The target is the sterile alpha motif domain of human tankyrase-1, and the binder is an antibody Fv.

Target sequence: SNAERKEGEVAGLDMNISQFLKSLGLEHLRDIFETEQITLRVLADMGHEELKEIGINAYGHRHKLIKGVERLLGGQQGT

Starting antibody: VH: EVQLVESGGGLVKPGGSLKLSCAASGFTFSKYEMSWVRQSPEKRLEWVATILANGNNTYYPDSVKGRFTISRDNAKNTLYLQMSSLRSDDTAIYYCTRFTDDRDPEYYWGQGTILTVSS VL: DIVVTQSPKFMSTSAGDRVSITCKARQDLESFVNWYQQKPGQSPKLLIYRASNRYTGVPDRFTGSGSGTDFTLTISSVQSEDVADYFCQQYFYSPTTFGAGTKLELK

Backbone model:
């Protein structure tokens, strides 16, 4: 769809959460996301505080998740 | 100007308890997560507790879990660390810290308060 | 917990020398390493964040470099006020952990 291909983005928020995590090298976090039922669309509304609340305690992991979503929303060139 | 001022340190026997306080000023305390970091006599730095802004989420490493409780009073702009079952290896300078997660991170440390656990 | 191994433990140097301190891990930390300076009687102060970014007010003689498993703090011309302990910190994994420190002294 239009949302998935804006300005060179690979995929939009329709991407499977597992595929997204794998693309960031964070597949080990999949169980947390599945347990909390966090879809990529839900993740797009989460900041550092919300991510800590579900148990993503490492800043580096949260930073990658947030920046990864920003790329999908067309905030940066490429992935 | 952001200021973090710790107090409440002292000498305690093993097995004892002590509560540290950190008075915060120069920012809207209730909007920020806060942490405690300690430094041993050997200069080893260790994170020991974090409390989120809402006061309902707390996190600890295994070394202190079950013995330390971080809390906050947002009306008094004060952070606390209740320590119990103290051991000699809890001897350290305890720092109150405010670290932020934005693009221009802010890293504030208090001056520290000293806990000595000794027979 | 993730171990970050800092070396050297002690460094004795002359004013004006170029010095380097290393911080290594077995795990890929990407760029999530900070460097701190702690002068005698003071709390730690941030020097470098995200491996290579100087914090506000830090002199340009302090440079951070590296990514992945190997990180370096370089002081291009040591000044007398640089006598301090230096620490690295990884914050890619929870819990965040610190190196054991490097004490920098002048001859």
């Amino acid at each position: 769809s239009n949302a998935e291909r804006k300005e060179g983005e690979v995929a939009g928020l329709d991407m499977n959460i597992s595929q997204f995590l794998k693309s960031l090298g964070l597949e080990h976090l999949r169980d947390i996301f599945e347990t909390e039922q966090i879809t990529l669309r839900v993740l797009a509304d989460m900041g550092h505080e919300e991510l800590k609340e579900i148990g993503i305690n490492a800043y580096g992991h949260r930073h990658k998740l947030i920046k990864g979503v920003e790329r999908l929303l067309g905030g940066q060139q490429g992935t | 100007e952001v200021q973090l001022v710790e107090s409440g340190g002292g000498l305690v026997k093993p097995g004892g308890s002590l509560k540290l306080s950190c008075a915060a000023s120069g920012f809207t305390f209730s909007k920020y997560e806060m942490s405690w970091v300690r430094q041993s006599p050997e200069k080893r730095l260790e994170w020991v507790a974090t409390i989120l802004a809402n006061g309902n989420n707390t996190y600890y490493p295994d070394s202190v879990k079950g013995r330390f409780t971080i809390s906050r009073d947002n009306a008094k702009n004060t952070l606390y660390l209740q320590m119990s079952s103290l051991r000699s290896d809890d001897t350290a300078i305890y720092y109150c810290t405010r670290f932020t997660d934005d693009r221009d991170p802010e890293y504030y440390w208090g001056q520290g308060t000293i806990l000595t656990v000794s027979s | 917990d993730i171990v970050v191994t800092q070396s050297p433990k002690f460094m004795s140097t002359s004013a004006g020398d170029r010095v380097s301190i290393t911080c290594k891990a077995r795990q890929d930390l990407e760029s999530f390493v900070n460097w701190y300076q702690q002068k005698p009687g003071q709390s730690p102060k941030l020097l470098i964040y995200r491996a290579s970014n100087r914090y506000t007010g830090v002199p340009d003689r302090f440079t951070g470099s590296g990514s992945g498993t190997d990180f370096t703090l370089t002081i291009s011309s040591v000044q007398s006020e640089d006598v301090a302990d230096y620490f690295c910190q990884q914050y890619f994994y929870s819990p965040t952990t610190f190196g054991a420190g490097t004490k920098l002294e002048l001859k």

The site is mostly helical, taking in L26, H48, E49, K52, E53 and the stretch from Y59 to K64, along with loop residues N57 and A58. Antibody residues carry the prefix H: (heavy chain) or L: (light chain), and unprefixed residues belong to the target. Numbering runs sequentially along each chain and follows no antibody scheme.

All structures and binding outcomes here are computed, with no measurements behind them. Each mutant is compared with its parent, the best design up to that point.

## Mutant 1: H:E33N and H:R103D

Do H:E33N and H:R103D together tend to improve or spoil predicted binding?

They seem to do neither, and the parent stays. H:E33, in CDR-H1, forms a salt bridge with K52 but also lies near the like-charged E49. Neutral asparagine would remove both attraction and repulsion. H:R103 has no consistent target contact. The mutant cannot be placed reliably, so contacts do not explain the tie.

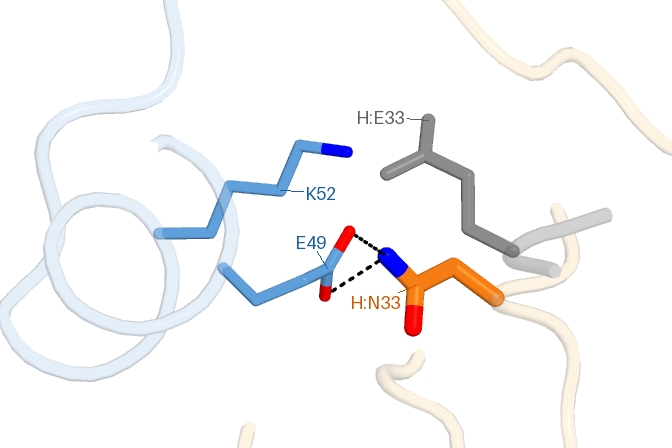
H:E33N near E49 and K52, with the old side chain gray, the new one orange and target residues blue. The close-ups each come from a single predicted structure, whose polar contacts are dashed; the text follows the consensus of the predictions, so the two can differ.

## Mutant 2: L:E30K and L:Y91E

With L:E30K and L:Y91E, is predicted binding stronger or weaker?

Weaker. In the parent, L:E30 of CDR-L1 pairs with K64, while L:Y91 of CDR-L3 rests against Y59 and makes a backbone-to-backbone hydrogen bond with G60. The mutant's binding geometry is uncertain. A lysine facing K64 could repel it, but this pair cannot tell us which replacement is responsible.

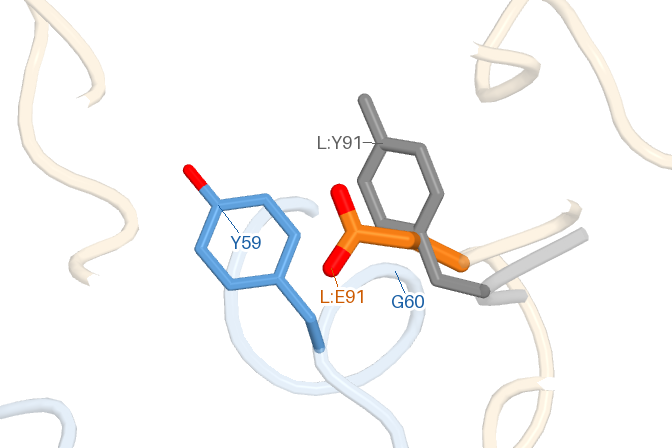
L:Y91E overlaid on the parent's pose, beside Y59 and G60.

## Mutant 3: L:F92K

How does L:F92K affect recognition of the target?

Recognition is predicted to suffer. The L:F92 ring, in CDR-L3, lies across G60, H61 and K64, and its backbone hydrogen-bonds to H61. No dependable pose emerges with lysine. A flexible, positive side chain is probably a poor substitute for a flat ring, particularly next to K64.

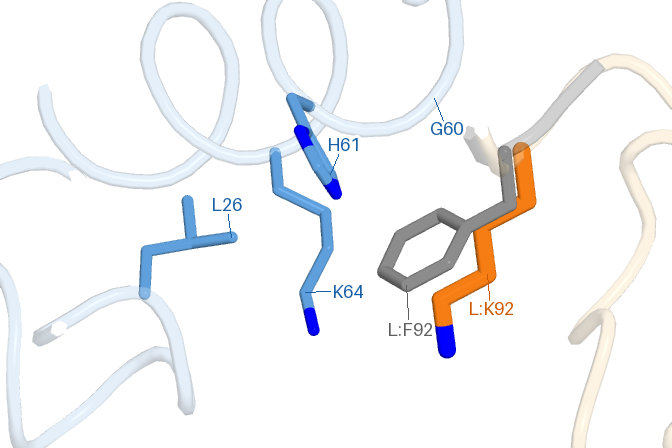
L:F92K with L26, G60, H61 and K64.

## Mutant 4: L:R50T

If L:R50T is the only difference from the parent, does predicted binding remain the same?

Yes, roughly, so the parent is kept. L:R50 reaches from CDR-L2 to hydrogen-bond with H63, whereas the shorter threonine makes no lasting contact. That bond apparently contributes little in this design, perhaps because water can satisfy the same polar groups.

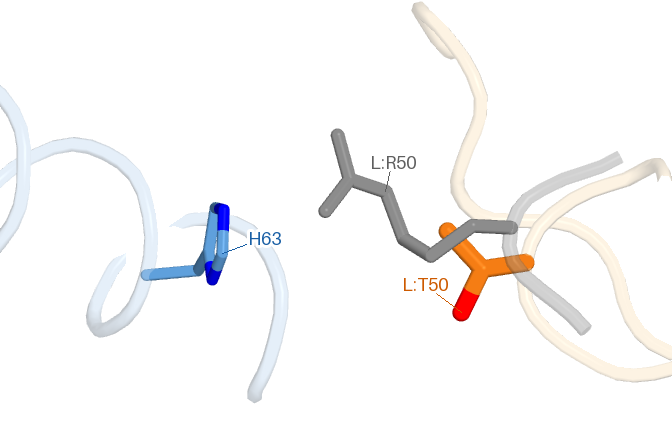
L:R50T beside H63.

## Mutant 5: L:E30Y

What is the expected affinity change for L:E30Y?

A decrease. The glutamate both lies against K64 and pairs with its charge. Tyrosine offers bulk but cannot form the salt bridge, and the model finds no convincing placement for this mutant. The position seems to prefer an acid.

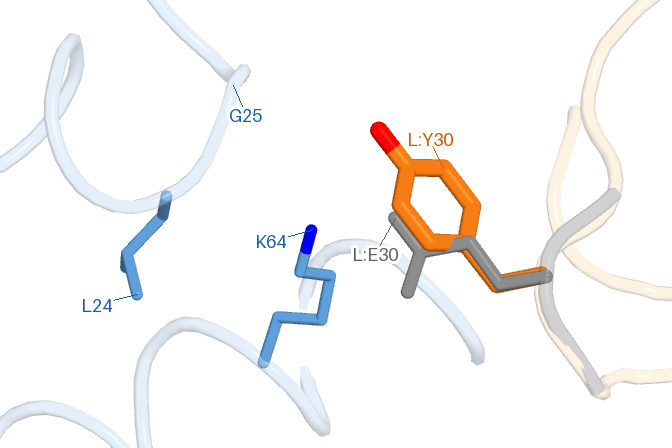
L:E30Y overlaid on the parent's pose, near L24, G25 and K64.

## Mutant 6: H:N54K

Does H:N54K tend to improve or spoil predicted binding?

It appears to do neither and is not kept. H:N54, in CDR-H2, hydrogen-bonds to E53. Lysine might seem suited to this acidic patch, yet it only grazes E49. Elsewhere, H:D101 loses its salt bridges with K52 and R62, and L:F32 loses contact with Y59. These losses leave the tie unexplained, though they suggest the bridges are dispensable.

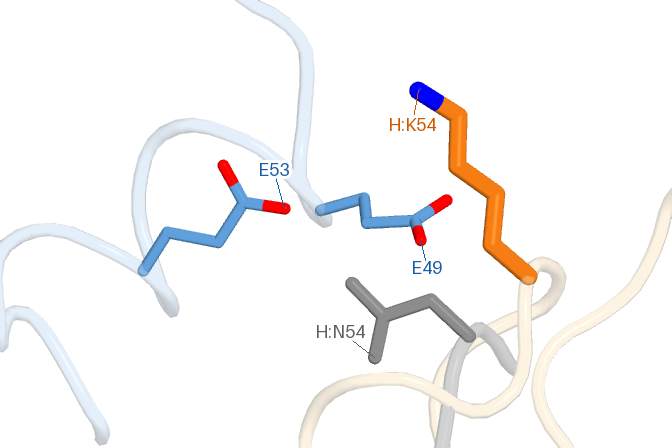
H:N54K near E49 and E53.

## Mutant 7: H:D101Y

Is the modelled binding of H:D101Y stronger or weaker?

Stronger, and this mutant becomes the parent. The aspartate in CDR-H3 contacts H48 and Y59 and forms salt bridges with K52 and R62. Tyrosine gives up those bridges and settles against Y59. A plausible reading is that an aromatic partner for Y59 is worth more than charge pairs, which must pay for shedding their water.

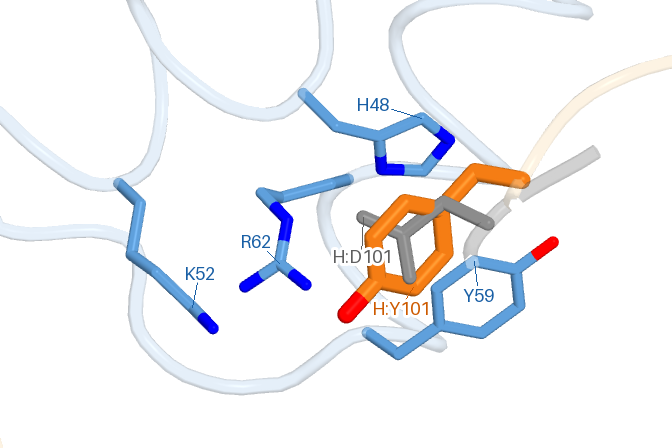
H:D101Y among H48, K52, Y59 and R62.

## Mutant 8: H:N57H

What does H:N57H do to recognition of the target?

Predicted recognition suffers. H:N57, in CDR-H2, only brushes E53, and the histidine mutant has no well-defined pose. So faint an original contact does not account for the decline.

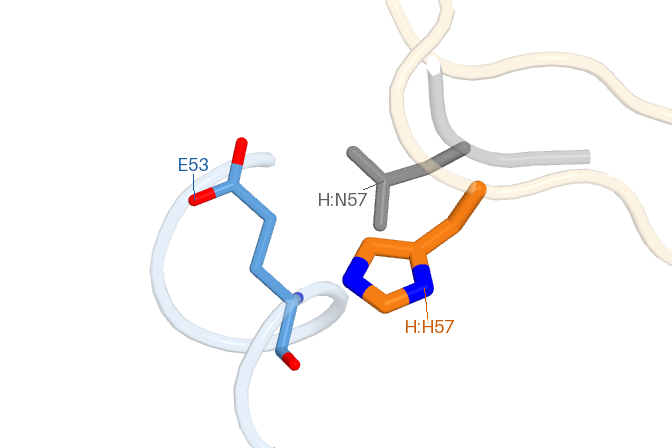
H:N57H overlaid on the parent's pose, near E53.

## Mutant 9: H:E33N

With H:E33N as the only change, does predicted binding remain the same?

No, it falls sharply. Asparagine cannot keep the salt bridge with K52, and the mutant cannot be positioned with confidence. Mutant 1 tolerated this replacement, but it also carried H:R103D and still had H:D101 available to pair with K52. With tyrosine at H:101, K52 may depend much more on H:E33.

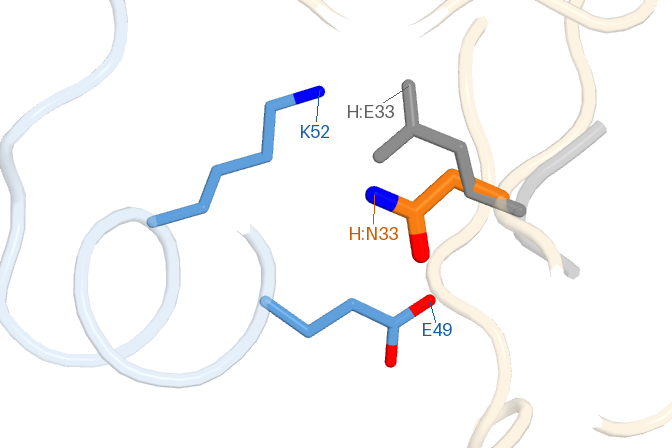
H:E33N overlaid on the parent's pose, with E49 and K52.

## Mutant 10: H:Y101I and L:S94G

What affinity change is expected from H:Y101I with L:S94G?

A decrease. H:Y101 rests on Y59, whereas isoleucine only skims K52. In CDR-L3, L:S94 sits against the target's loop at N57 and A58, and glycine keeps just a faint contact with A58. Both positions lose packing, so either or both could be responsible.

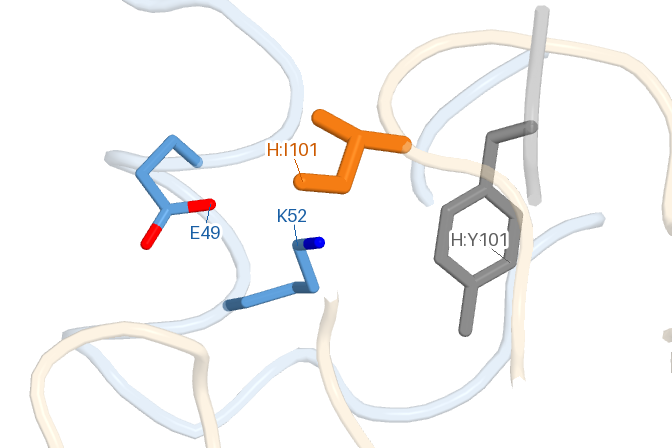
H:Y101I near E49 and K52, with the parent overlaid on the mutant's pose.

## Mutant 11: H:N54R

Does H:N54R tend to improve or spoil predicted binding?

It tends to spoil it. The asparagine that hydrogen-bonds to E53 gives way to a long arginine, and the pose becomes uncertain. Neither lysine nor arginine has helped here, which suggests that nearby acids are no guarantee of a well-placed salt bridge.

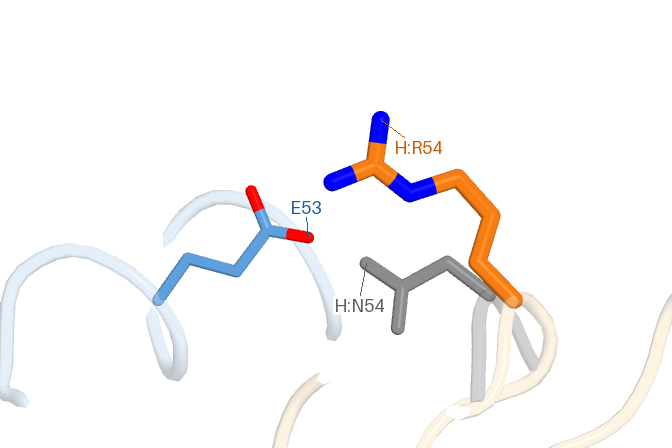
H:N54R overlaid on the parent's pose, beside E53.

## Mutant 12: L:E30D and L:F32Y

With L:E30D and L:F32Y, is predicted binding stronger or weaker?

Stronger, and both CDR-L1 replacements pass into the new parent. The shorter aspartate retains the salt bridge with K64, though with less packing. L:F32 lies against G60, H63 and K64, while the tyrosine covers Y59, G60 and H63 and adds a hydrogen bond to H63. That bond is a plausible source of the gain, but this mutant alone cannot divide the credit.

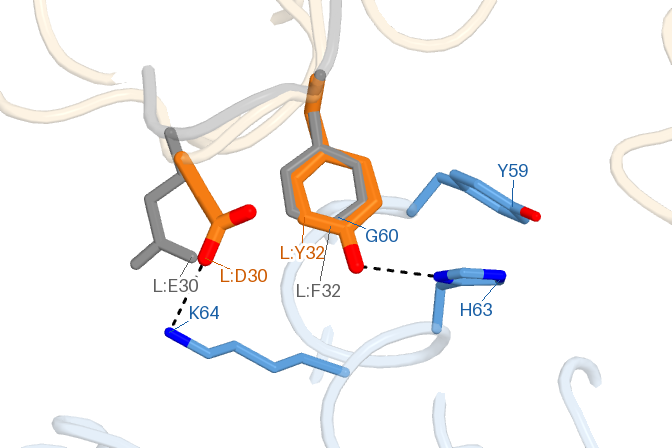
L:F32Y and L:E30D with Y59, G60, H63 and K64.

## Mutant 13: L:F92T

How does L:F92T affect recognition of the target?

Predicted recognition suffers greatly, and no trustworthy pose is found. Threonine is too small to cover G60, H61 and K64 as phenylalanine does. Since lysine also fared poorly, the ring itself probably matters: glycine has no side chain, so G60 leaves a flat patch of helix that an aromatic face can cover.

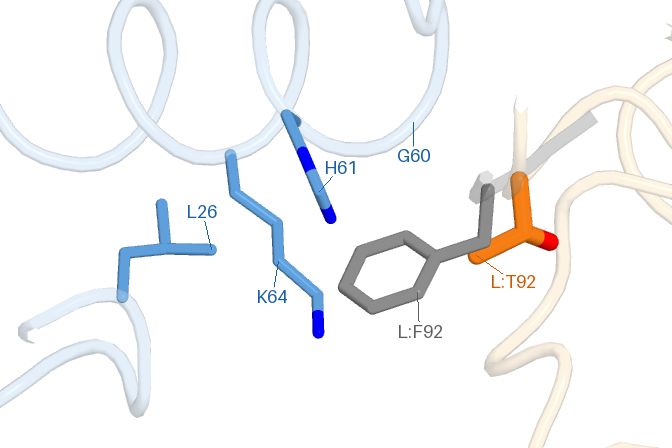
L:F92T with L26, G60, H61 and K64.

## Mutant 14: L:Y32F

If L:Y32F is the only difference, does predicted binding remain the same?

No, it decreases. Phenylalanine still contacts Y59, G60 and H63, and touches K64 too, but the hydrogen bond to H63 is gone. Because L:D30 stays in place, this isolates the tyrosine hydroxyl and supports a role for it in the gain of mutant 12.

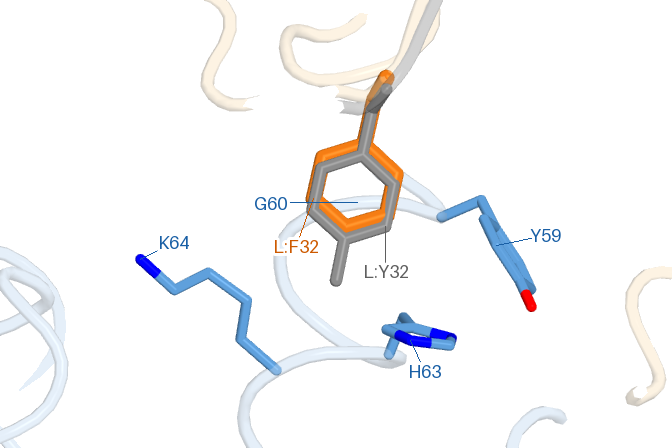
L:Y32F with Y59, G60, H63 and K64.

## Mutant 15: L:Y91E

What is the expected affinity change for L:Y91E?

An increase, making this the new parent. Glutamate keeps both the contact with Y59 and the backbone hydrogen bond with G60, which needs no particular side chain. Nearby, H:Y101 gains packing against H48 and L:R50 against Y59, while H:Y101 loses a backbone hydrogen bond to Y59. The benefit may come from these neighbours resettling. The same replacement was part of the decline in mutant 2, which may therefore reflect L:E30K or the different parent.

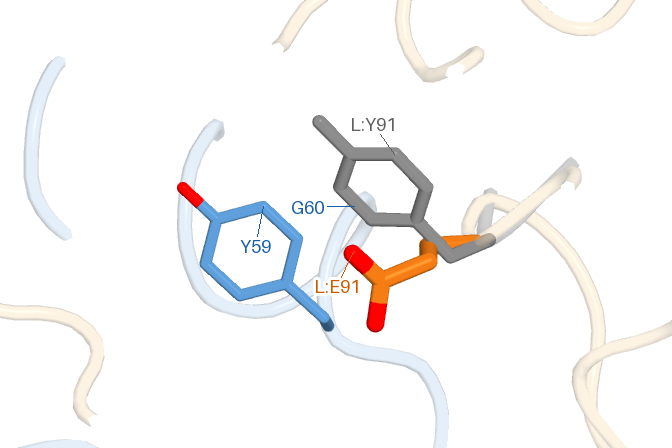
L:Y91E beside Y59 and G60.

## Mutant 16: H:Y59N

Does H:Y59N tend to improve or spoil predicted binding?

It seems to do neither, so the parent stands. H:Y59, in CDR-H2, lies against K52 and hydrogen-bonds to its backbone, while asparagine merely grazes the target's N57. Meanwhile, H:L52 moves against K52 and H:D102 gains a hydrogen bond to H48, which may make up the difference.

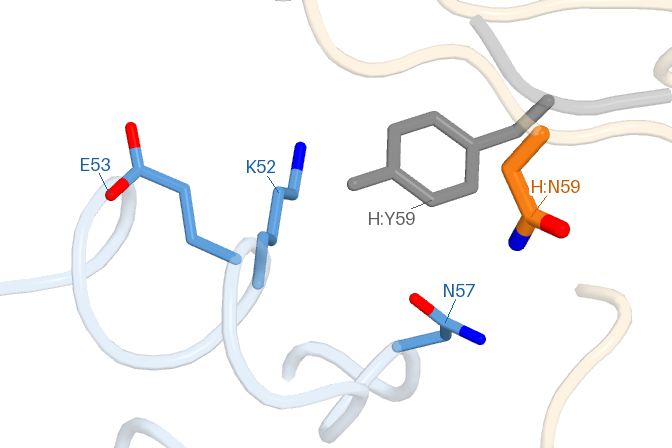
H:Y59N near the target's K52, E53 and N57.

## Mutant 17: H:N57H and L:T96I

With H:N57H and L:T96I, is predicted binding stronger or weaker?

Weaker. Histidine sits against E53, which the asparagine hardly reaches, but L:R50 loses its packing with Y59. Neither threonine nor isoleucine at L:96 contacts the target consistently. H:N57H was also unfavorable alone, making it the likelier cause, although L:T96I is never tested separately.

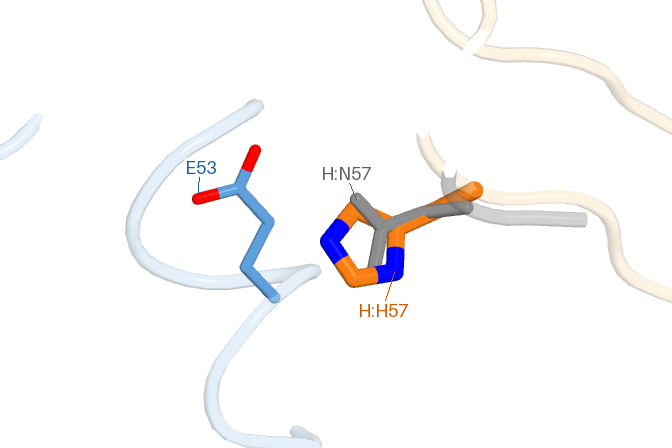
H:N57H beside E53.

## What the target wants

The best design is mutant 15, which carries H:D101Y, L:E30D, L:F32Y and L:Y91E. It is predicted to bind far better than the starting antibody, with moderate confidence in its modelled interface.

Final antibody: VH: EVQLVESGGGLVKPGGSLKLSCAASGFTFSKYEMSWVRQSPEKRLEWVATILANGNNTYYPDSVKGRFTISRDNAKNTLYLQMSSLRSDDTAIYYCTRFTYDRDPEYYWGQGTILTVSS VL: DIVVTQSPKFMSTSAGDRVSITCKARQDLDSYVNWYQQKPGQSPKLLIYRASNRYTGVPDRFTGSGSGTDFTLTISSVQSEDVADYFCQQEFYSPTTFGAGTKLELK

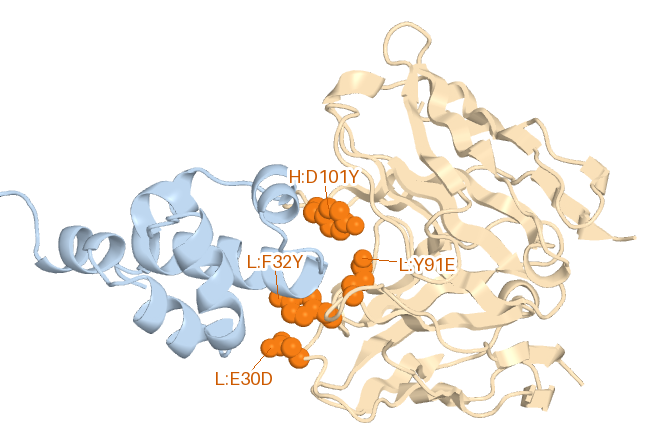
The final complex, with the target pale blue, the antibody pale orange and side chains that differ from the start as orange spheres.

The predictions favor aromatic rings over the target's surface from Y59 to K64: tyrosine at H:101 against Y59 and H48, tyrosine at L:32 with its hydroxyl bonded to H63, and phenylalanine at L:92 across G60, H61 and K64. They also favor an acid for each flanking lysine, with H:E33 facing K52 and L:D30 facing K64. At L:91, glutamate is preferred to tyrosine in the improved background and preserves the backbone bond to G60. L:R50 and H:Y59 contact the target but each proved replaceable where tested.

The same predictions argue against removing those flanking acids, trading the L:92 ring for lysine or threonine, dropping the L:32 hydroxyl, or putting histidine at H:57. Positive charge at H:54 brings no predicted gain, despite the nearby E49 and E53.